Interviewer: How does a small protein hold on to a site that combines greasy helical side chains, a strand edge offering backbone hydrogen bonds, and charged loops? Our target is a Peptidase M15A C-terminal domain-containing protein.

Target: MAVLPLRHFSPLEFRCKCGCGAGMEKMDADLLQMLDEARDLAGIPFPLSSAYRCPKHNKAVGGVPTSAHTRGYAVDIRCVDSHSRFVMLQALLEAGFRRIELAPTWIHVDNDPDKPRDVAFYQHGGKY

Starting minibinder: MRKKFSKKIIDIIVYLLLAFSLNPDLDGSEIEVDKDDNIYIIAPDIESAEKIVENAKKKYPDQKFIIIKK

The two are predicted to dock like this:
Amino acid sequence: MAVLPLRHFSPLEFRCKCGCGAGMEKMDADLLQMLDEARDLAGIPFPLSSAYRCPKHNKAVGGVPTSAHTRGYAVDIRCVDSHSRFVMLQALLEAGFRRIELAPTWIHVDNDPDKPRDVAFYQHGGKY
Amino acid sequence: MRKKFSKKIIDIIVYLLLAFSLNPDLDGSEIEVDKDDNIYIIAPDIESAEKIVENAKKKYPDQKFIIIKK
Repeated sequence: MAVLPLRHFSPLEFRCKCGCGAGMEKMDADLLQMLDEARDLAGIPFPLSSAYRCPKHNKAVGGVPTSAHTRGYAVDIRCVDSHSRFVMLQALLEAGFRRIELAPTWIHVDNDPDKPRDVAFYQHGGKY
Repeated sequence: MRKKFSKKIIDIIVYLLLAFSLNPDLDGSEIEVDKDDNIYIIAPDIESAEKIVENAKKKYPDQKFIIIKK
């Protein structure tokens, strides 16, 4: 069954930032559905600061080799103010994400099957 | 099928993450939720984590929290 079109995101938003052309086709369908639902629940824009990362780009930005971004299971959403943090965190968890990280300028979510679930992190230092 | 967190657990996670973000002594804190909805807080500073948990217990007095030194 084909994945339904996303209501709130274009395919271009998921492209690797390095310009290699890989993007939405590498993303997990369940992640995309949860992200689209969370955006709908939140009612505010979700600017993606990171989505798919090819292995070369992941290394260049200091990502770990096992990063959920390299397997299409993660996005980082730009988020800097208290109101947006509250609204986005709540919407992402309501949409079903079981792994979430709050960082100084973004929120990371993933549904990577190889990572522990039912966890949340705060990371002020910003180091992965 | 994947279990979603209950409304109560979501409210608590959001509160804890935002509270951690405002206290430098809690940088690097983690939250784990077990299958029985017990909430574990792994924190570098126990006293700061205890204050945050005490406040959460006012709204959810029957919720179990376990604080562990990171």

Designer: The binder lays its first helix against the target's Phe86, Leu89 and Leu93, and pairs its first strand with the target's backbone from Asp118 to Tyr122. All structures and binding effects here are computed predictions, not measurements. Mutations are always in the binder, and residues numbered above 80 are the target's.

Interviewer: What happens with I13Y and I31V?

Designer: Predicted affinity decreases sharply. On the helix, Tyr13 keeps isoleucine's contact with Leu93 and adds Val119. On the strand, Val31 only grazes Ala120 and loses Ile31's backbone hydrogen bond to it. Helix contacts with Gln90 and Tyr122 also disappear, suggesting a shifted fit, though either mutation could be responsible.

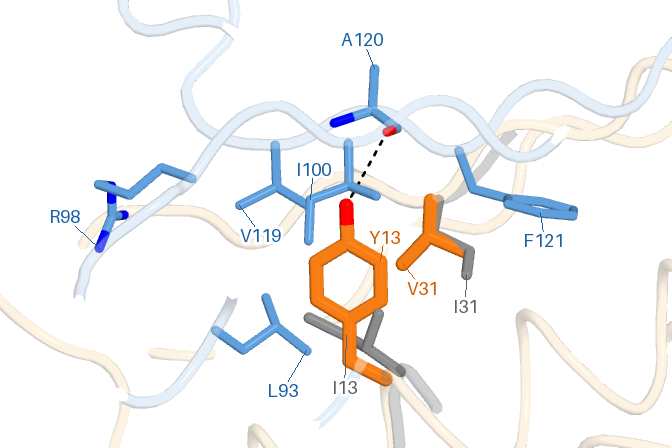
I13Y and I31V near Leu93, Val119 and Ala120, with old side chains gray, new ones orange and target residues blue. The close-ups each come from a single predicted structure, whose polar contacts are dashed; the discussion ignores those that don't recur across predictions.

Interviewer: Back on the starting design, what about F5Y with E32R?

Designer: Predicted affinity holds roughly steady. In the N-terminal loop, Tyr5 keeps phenylalanine's packing on Leu93 and Arg98 and hydrogen-bonds to Asp118. Strand residue 32 touches Val119 either way, while Leu17 loses Tyr122. Neither mutation is kept.

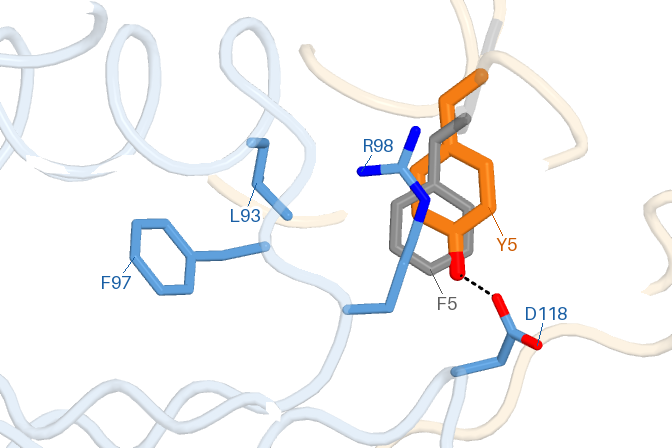
F5Y beside Leu93, Arg98 and Asp118.

Interviewer: And F5Y with D27K?

Designer: Predicted affinity increases, making this the running best. Tyr5 again hydrogen-bonds to Asp118, this time leaving Leu93. In the loop before the strand, Lys27 rests against Gln123, giving up aspartate's hydrogen bond to the His124 backbone. The previous design hints that tyrosine alone is insufficient, but neither mutation is isolated.

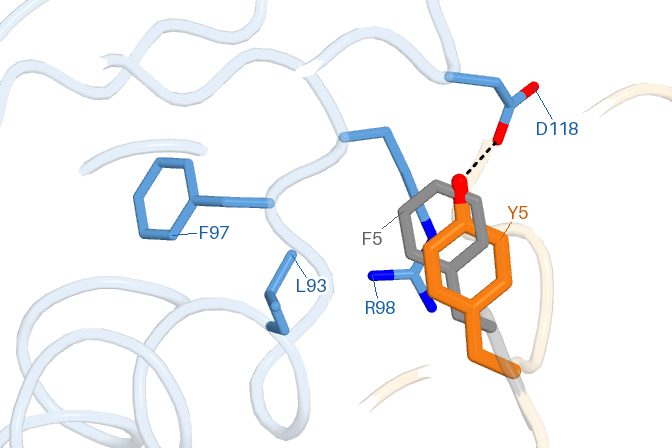
F5Y with Leu93, Arg98 and Asp118.

Interviewer: Building on that, M1Q and E30D?

Designer: There is little change in predicted affinity, so both are dropped. Met1 only brushes Arg117, and Gln1 finds no lasting partner. On the strand, Asp30 keeps glutamate's Phe121 contact and adds a hydrogen bond to His124, without evident benefit.

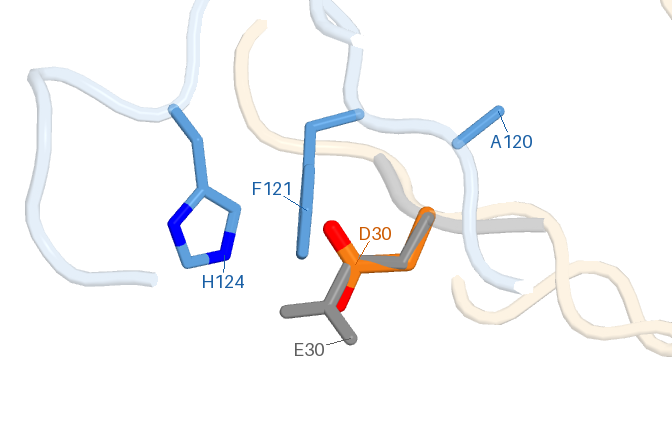
E30D near Phe121 and His124.

Interviewer: How about E30I and I31F?

Designer: Predicted affinity stays about level, and the running best stands. Ile30 still lies against Phe121, and Phe31 preserves both the packing and the backbone bond with Ala120. This stretch of strand seems to tolerate other hydrophobic shapes when the pairing survives.

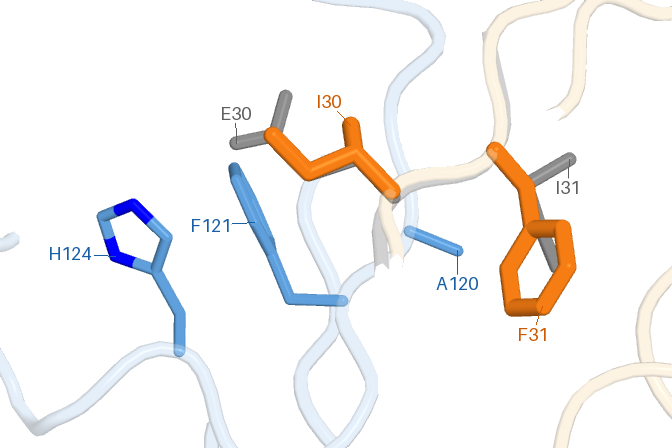
E30I and I31F by Ala120 and Phe121.

Interviewer: What do Y5D and V33N do?

Designer: They decrease predicted affinity. Asn33 keeps valine's backbone bond to Asp118. Asp5, however, loses tyrosine's packing and hydrogen bond and puts a negative charge near Asp118, so repulsion and lost contact are plausible causes.

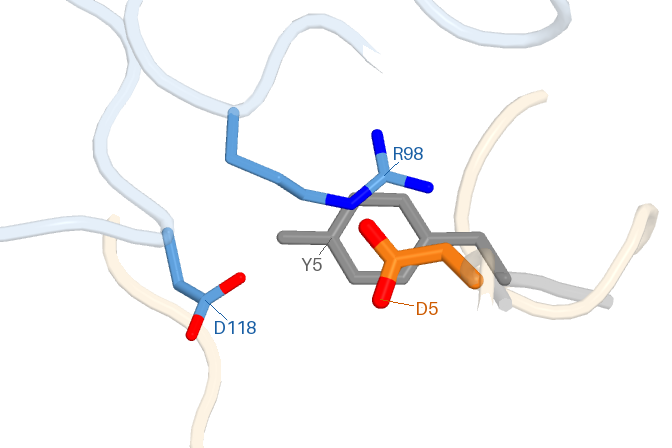
Y5D near Arg98 and Asp118.

Interviewer: And K3R with I10Q?

Designer: Predicted affinity decreases here too. In the loop, Arg3 keeps lysine's backbone bond to Arg98 and forms a salt bridge with Asp118. On the helix, Gln10 still touches Leu93 but trades isoleucine's packing on Gln90 and Glu94 for a hydrogen bond to Glu94. That may be poor compensation for lost hydrophobic contact.

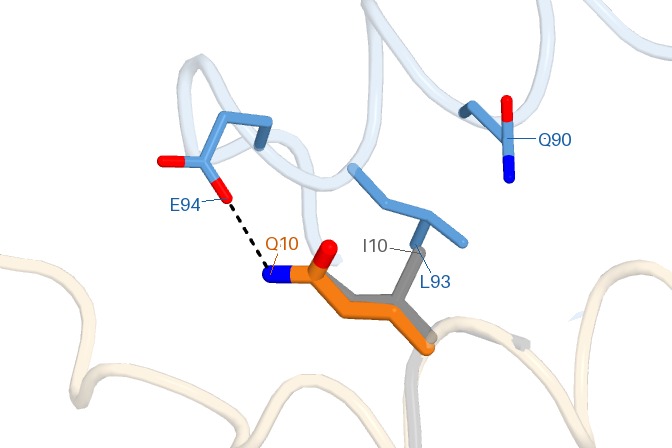
I10Q beside Gln90, Leu93 and Glu94.

Interviewer: What about Y5F and I13K?

Designer: The decrease in predicted affinity is large. Phe5 keeps the packing but lacks the hydroxyl that bonds to Asp118. Lys13 still touches Leu93, bringing a charge to a greasy contact, and Ile10 loses Gln90. Since the starting design also has Phe5, I suspect the lysine more.

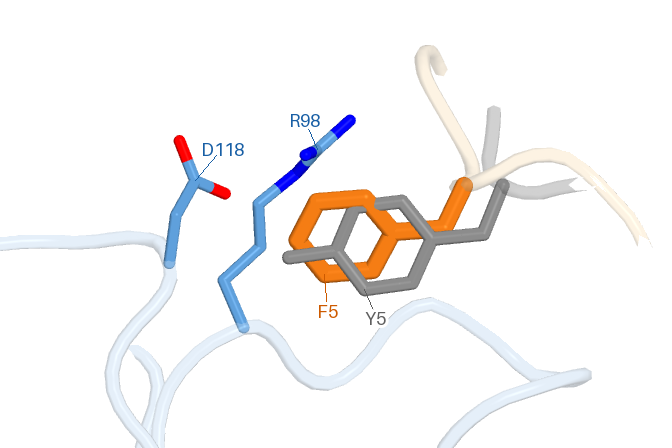
Y5F next to Arg98 and Asp118.

Interviewer: Then I13L with K27E?

Designer: Predicted affinity decreases. Leu13 touches Leu93 as isoleucine does. Glu27 keeps Gln123 and adds packing and a hydrogen bond at His124, so the contacts don't explain the loss. Either the altered branching or the reversed charge could matter.

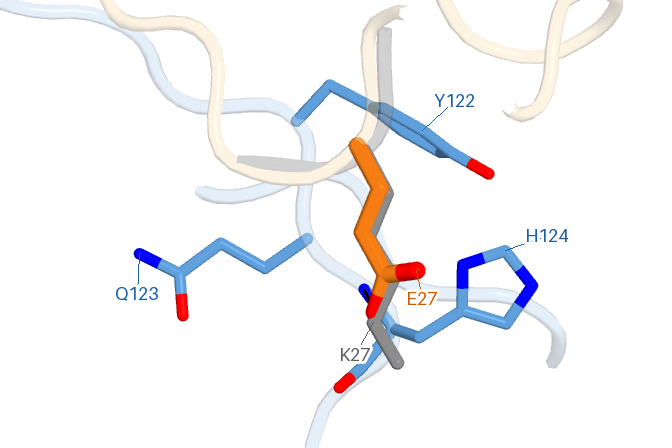
K27E near Gln123 and His124.

Interviewer: What comes of K3R with E32R?

Designer: An increase in predicted affinity, and both join the running best. Arg3 again turns lysine's simple contact with Asp118 into a salt bridge. Arg32 touches Val119 as glutamate does, while replacing a negative charge near the target's acidic Asp118. Both may contribute, and this result suggests that I10Q caused the earlier loss alongside K3R.

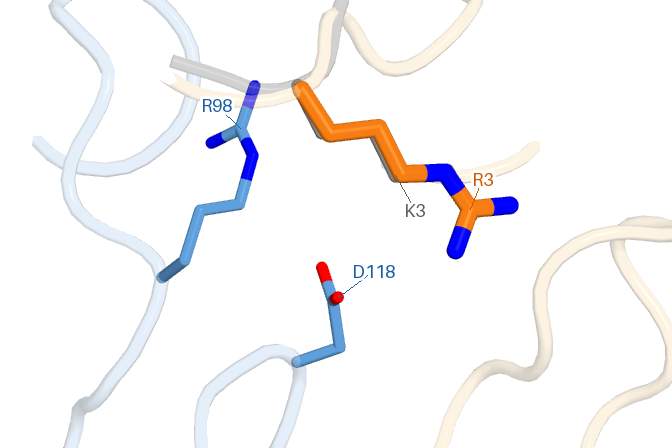
K3R with Arg98 and Asp118.

Interviewer: From there, S21D and V33R?

Designer: Predicted affinity decreases. On the helix, Asp21 extends serine's Tyr122 contact with a hydrogen bond, touches Leu102 and forms a salt bridge with Arg85, which Leu18 no longer contacts. Arg33 forms a salt bridge with Asp118 but loses valine's backbone bond and approaches the positive Arg98. The new charge pairs may not repay the disturbed strand pairing.

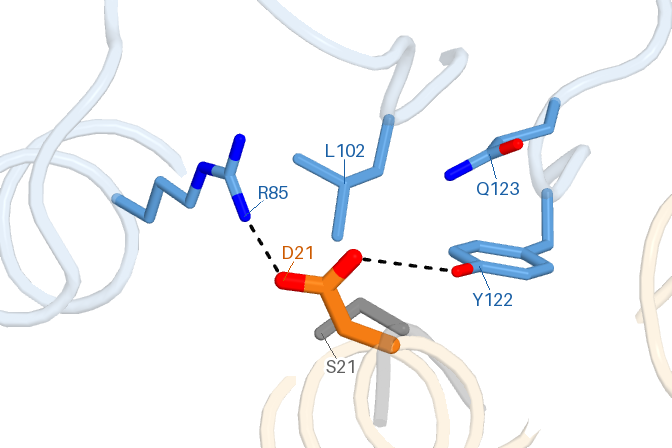
S21D among Arg85, Leu102 and Tyr122.

Interviewer: How do R3K and I31H fare?

Designer: Predicted affinity decreases steeply. Lys3 gives up the Asp118 salt bridge, while His31 retains isoleucine's contacts with Ala120. Burying a polar ring there may be costly, given that phenylalanine is tolerated, but the contacts alone don't account for so large a drop.

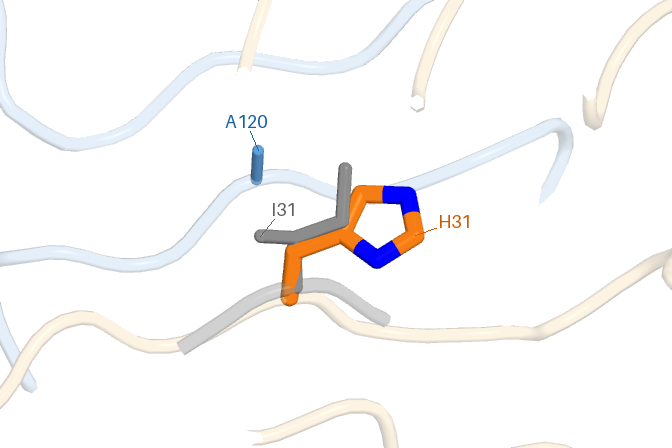
I31H against Ala120.

Interviewer: And R2M with F20L?

Designer: Predicted affinity is essentially unchanged, so neither is adopted. In the loop, Met2 loses arginine's contact with the target's Met34 and its hydrogen bond to Gly96, but still touches Gly96 and reaches Arg98 and Asn111. On the helix, Leu20 meets Tyr122 as phenylalanine does, so a ring seems optional.

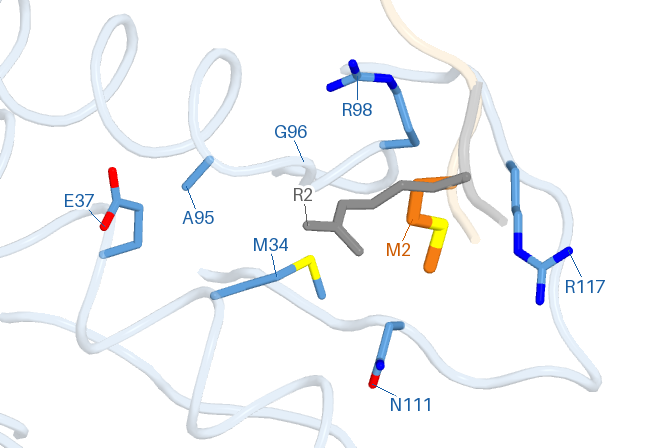
R2M near the target's Met34, Gly96, Arg98 and Asn111.

Interviewer: What about L26I and E30K?

Designer: That pair decreases predicted affinity. Loop residue Ile26 settles against Tyr122, which leucine only skims, and Lys30 adds Val119 to the Phe121 contact. The contacts offer no clear cause. Aspartate and isoleucine are tolerated at 30, so positive charge might be unwelcome, but L26I could equally be responsible.

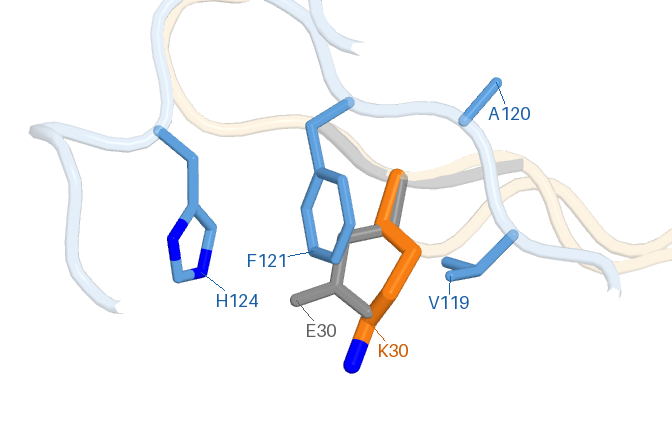
E30K beside Val119 and Phe121.

Interviewer: And G28H with V33Y?

Designer: Predicted affinity hardly moves, and the running best remains. At opposite ends of the strand, His28 and Tyr33 preserve the backbone bonds to Tyr122 and Asp118, respectively. His28 adds a hydrogen bond to the Gln123 backbone, while Asp11 loses one to Gln90. These positions appear to work mainly through their backbones.

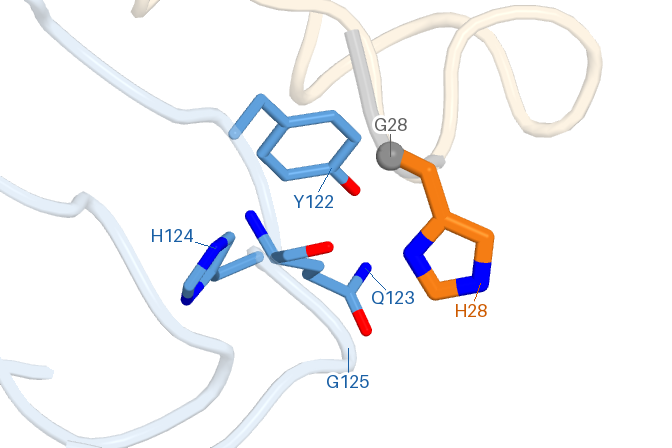
G28H near Tyr122 and Gln123.

Interviewer: What happens with Y5W and L18F?

Designer: Predicted affinity decreases by a wide margin. Trp5 keeps tyrosine's contacts and adds Leu93. On the helix, Phe18 stays against Arg85 and Phe86 but swaps Leu89 for Ser82, while Ile10 and Val14 both lose Gln90. The extra bulk of either ring may be displacing the helix.

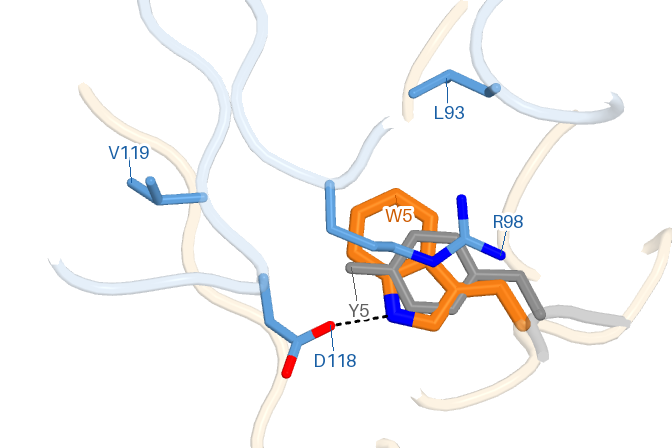
Y5W among Leu93, Arg98 and Asp118.

Interviewer: Which design is best overall?

Designer: The one carrying K3R, F5Y, D27K and E32R. Its predicted affinity is above the starting design's, and its interface is modelled with confidence.

Final minibinder: MRRKYSKKIIDIIVYLLLAFSLNPDLKGSEIRVDKDDNIYIIAPDIESAEKIVENAKKKYPDQKFIIIKK

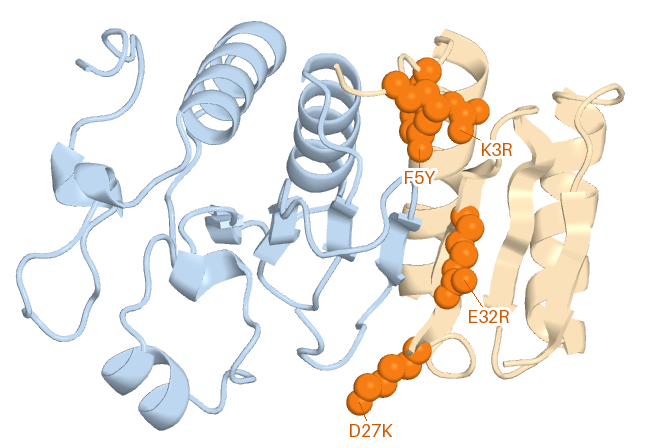
The final complex, with the target pale blue, the binder pale orange and side chains that differ from the start as orange spheres.

Interviewer: So what does this target want from a binder?

Designer: The predictions favor aliphatic side chains at helix positions 10, 13, 14, 17 and 18, covering the target's Phe86, Leu89 and Leu93. They favor unbroken strand pairing through binder residues 28, 29, 31 and 33, with isoleucine or phenylalanine at 31 against Ala120. Around Asp118 and Arg98, the preferred design offers Arg3 for a salt bridge and Tyr5 for packing and a hydrogen bond, with Lys27 and Arg32 further along the interface.

Because the mutations come in pairs, individual blame is tentative. Still, the predictions argue against replacing Ile13, putting polar groups at 10 or 31, placing an acid at 5, or enlarging 5 and 18 together. Extra hydrogen bonds and salt bridges seem worth little if they cost helix packing or strand pairing.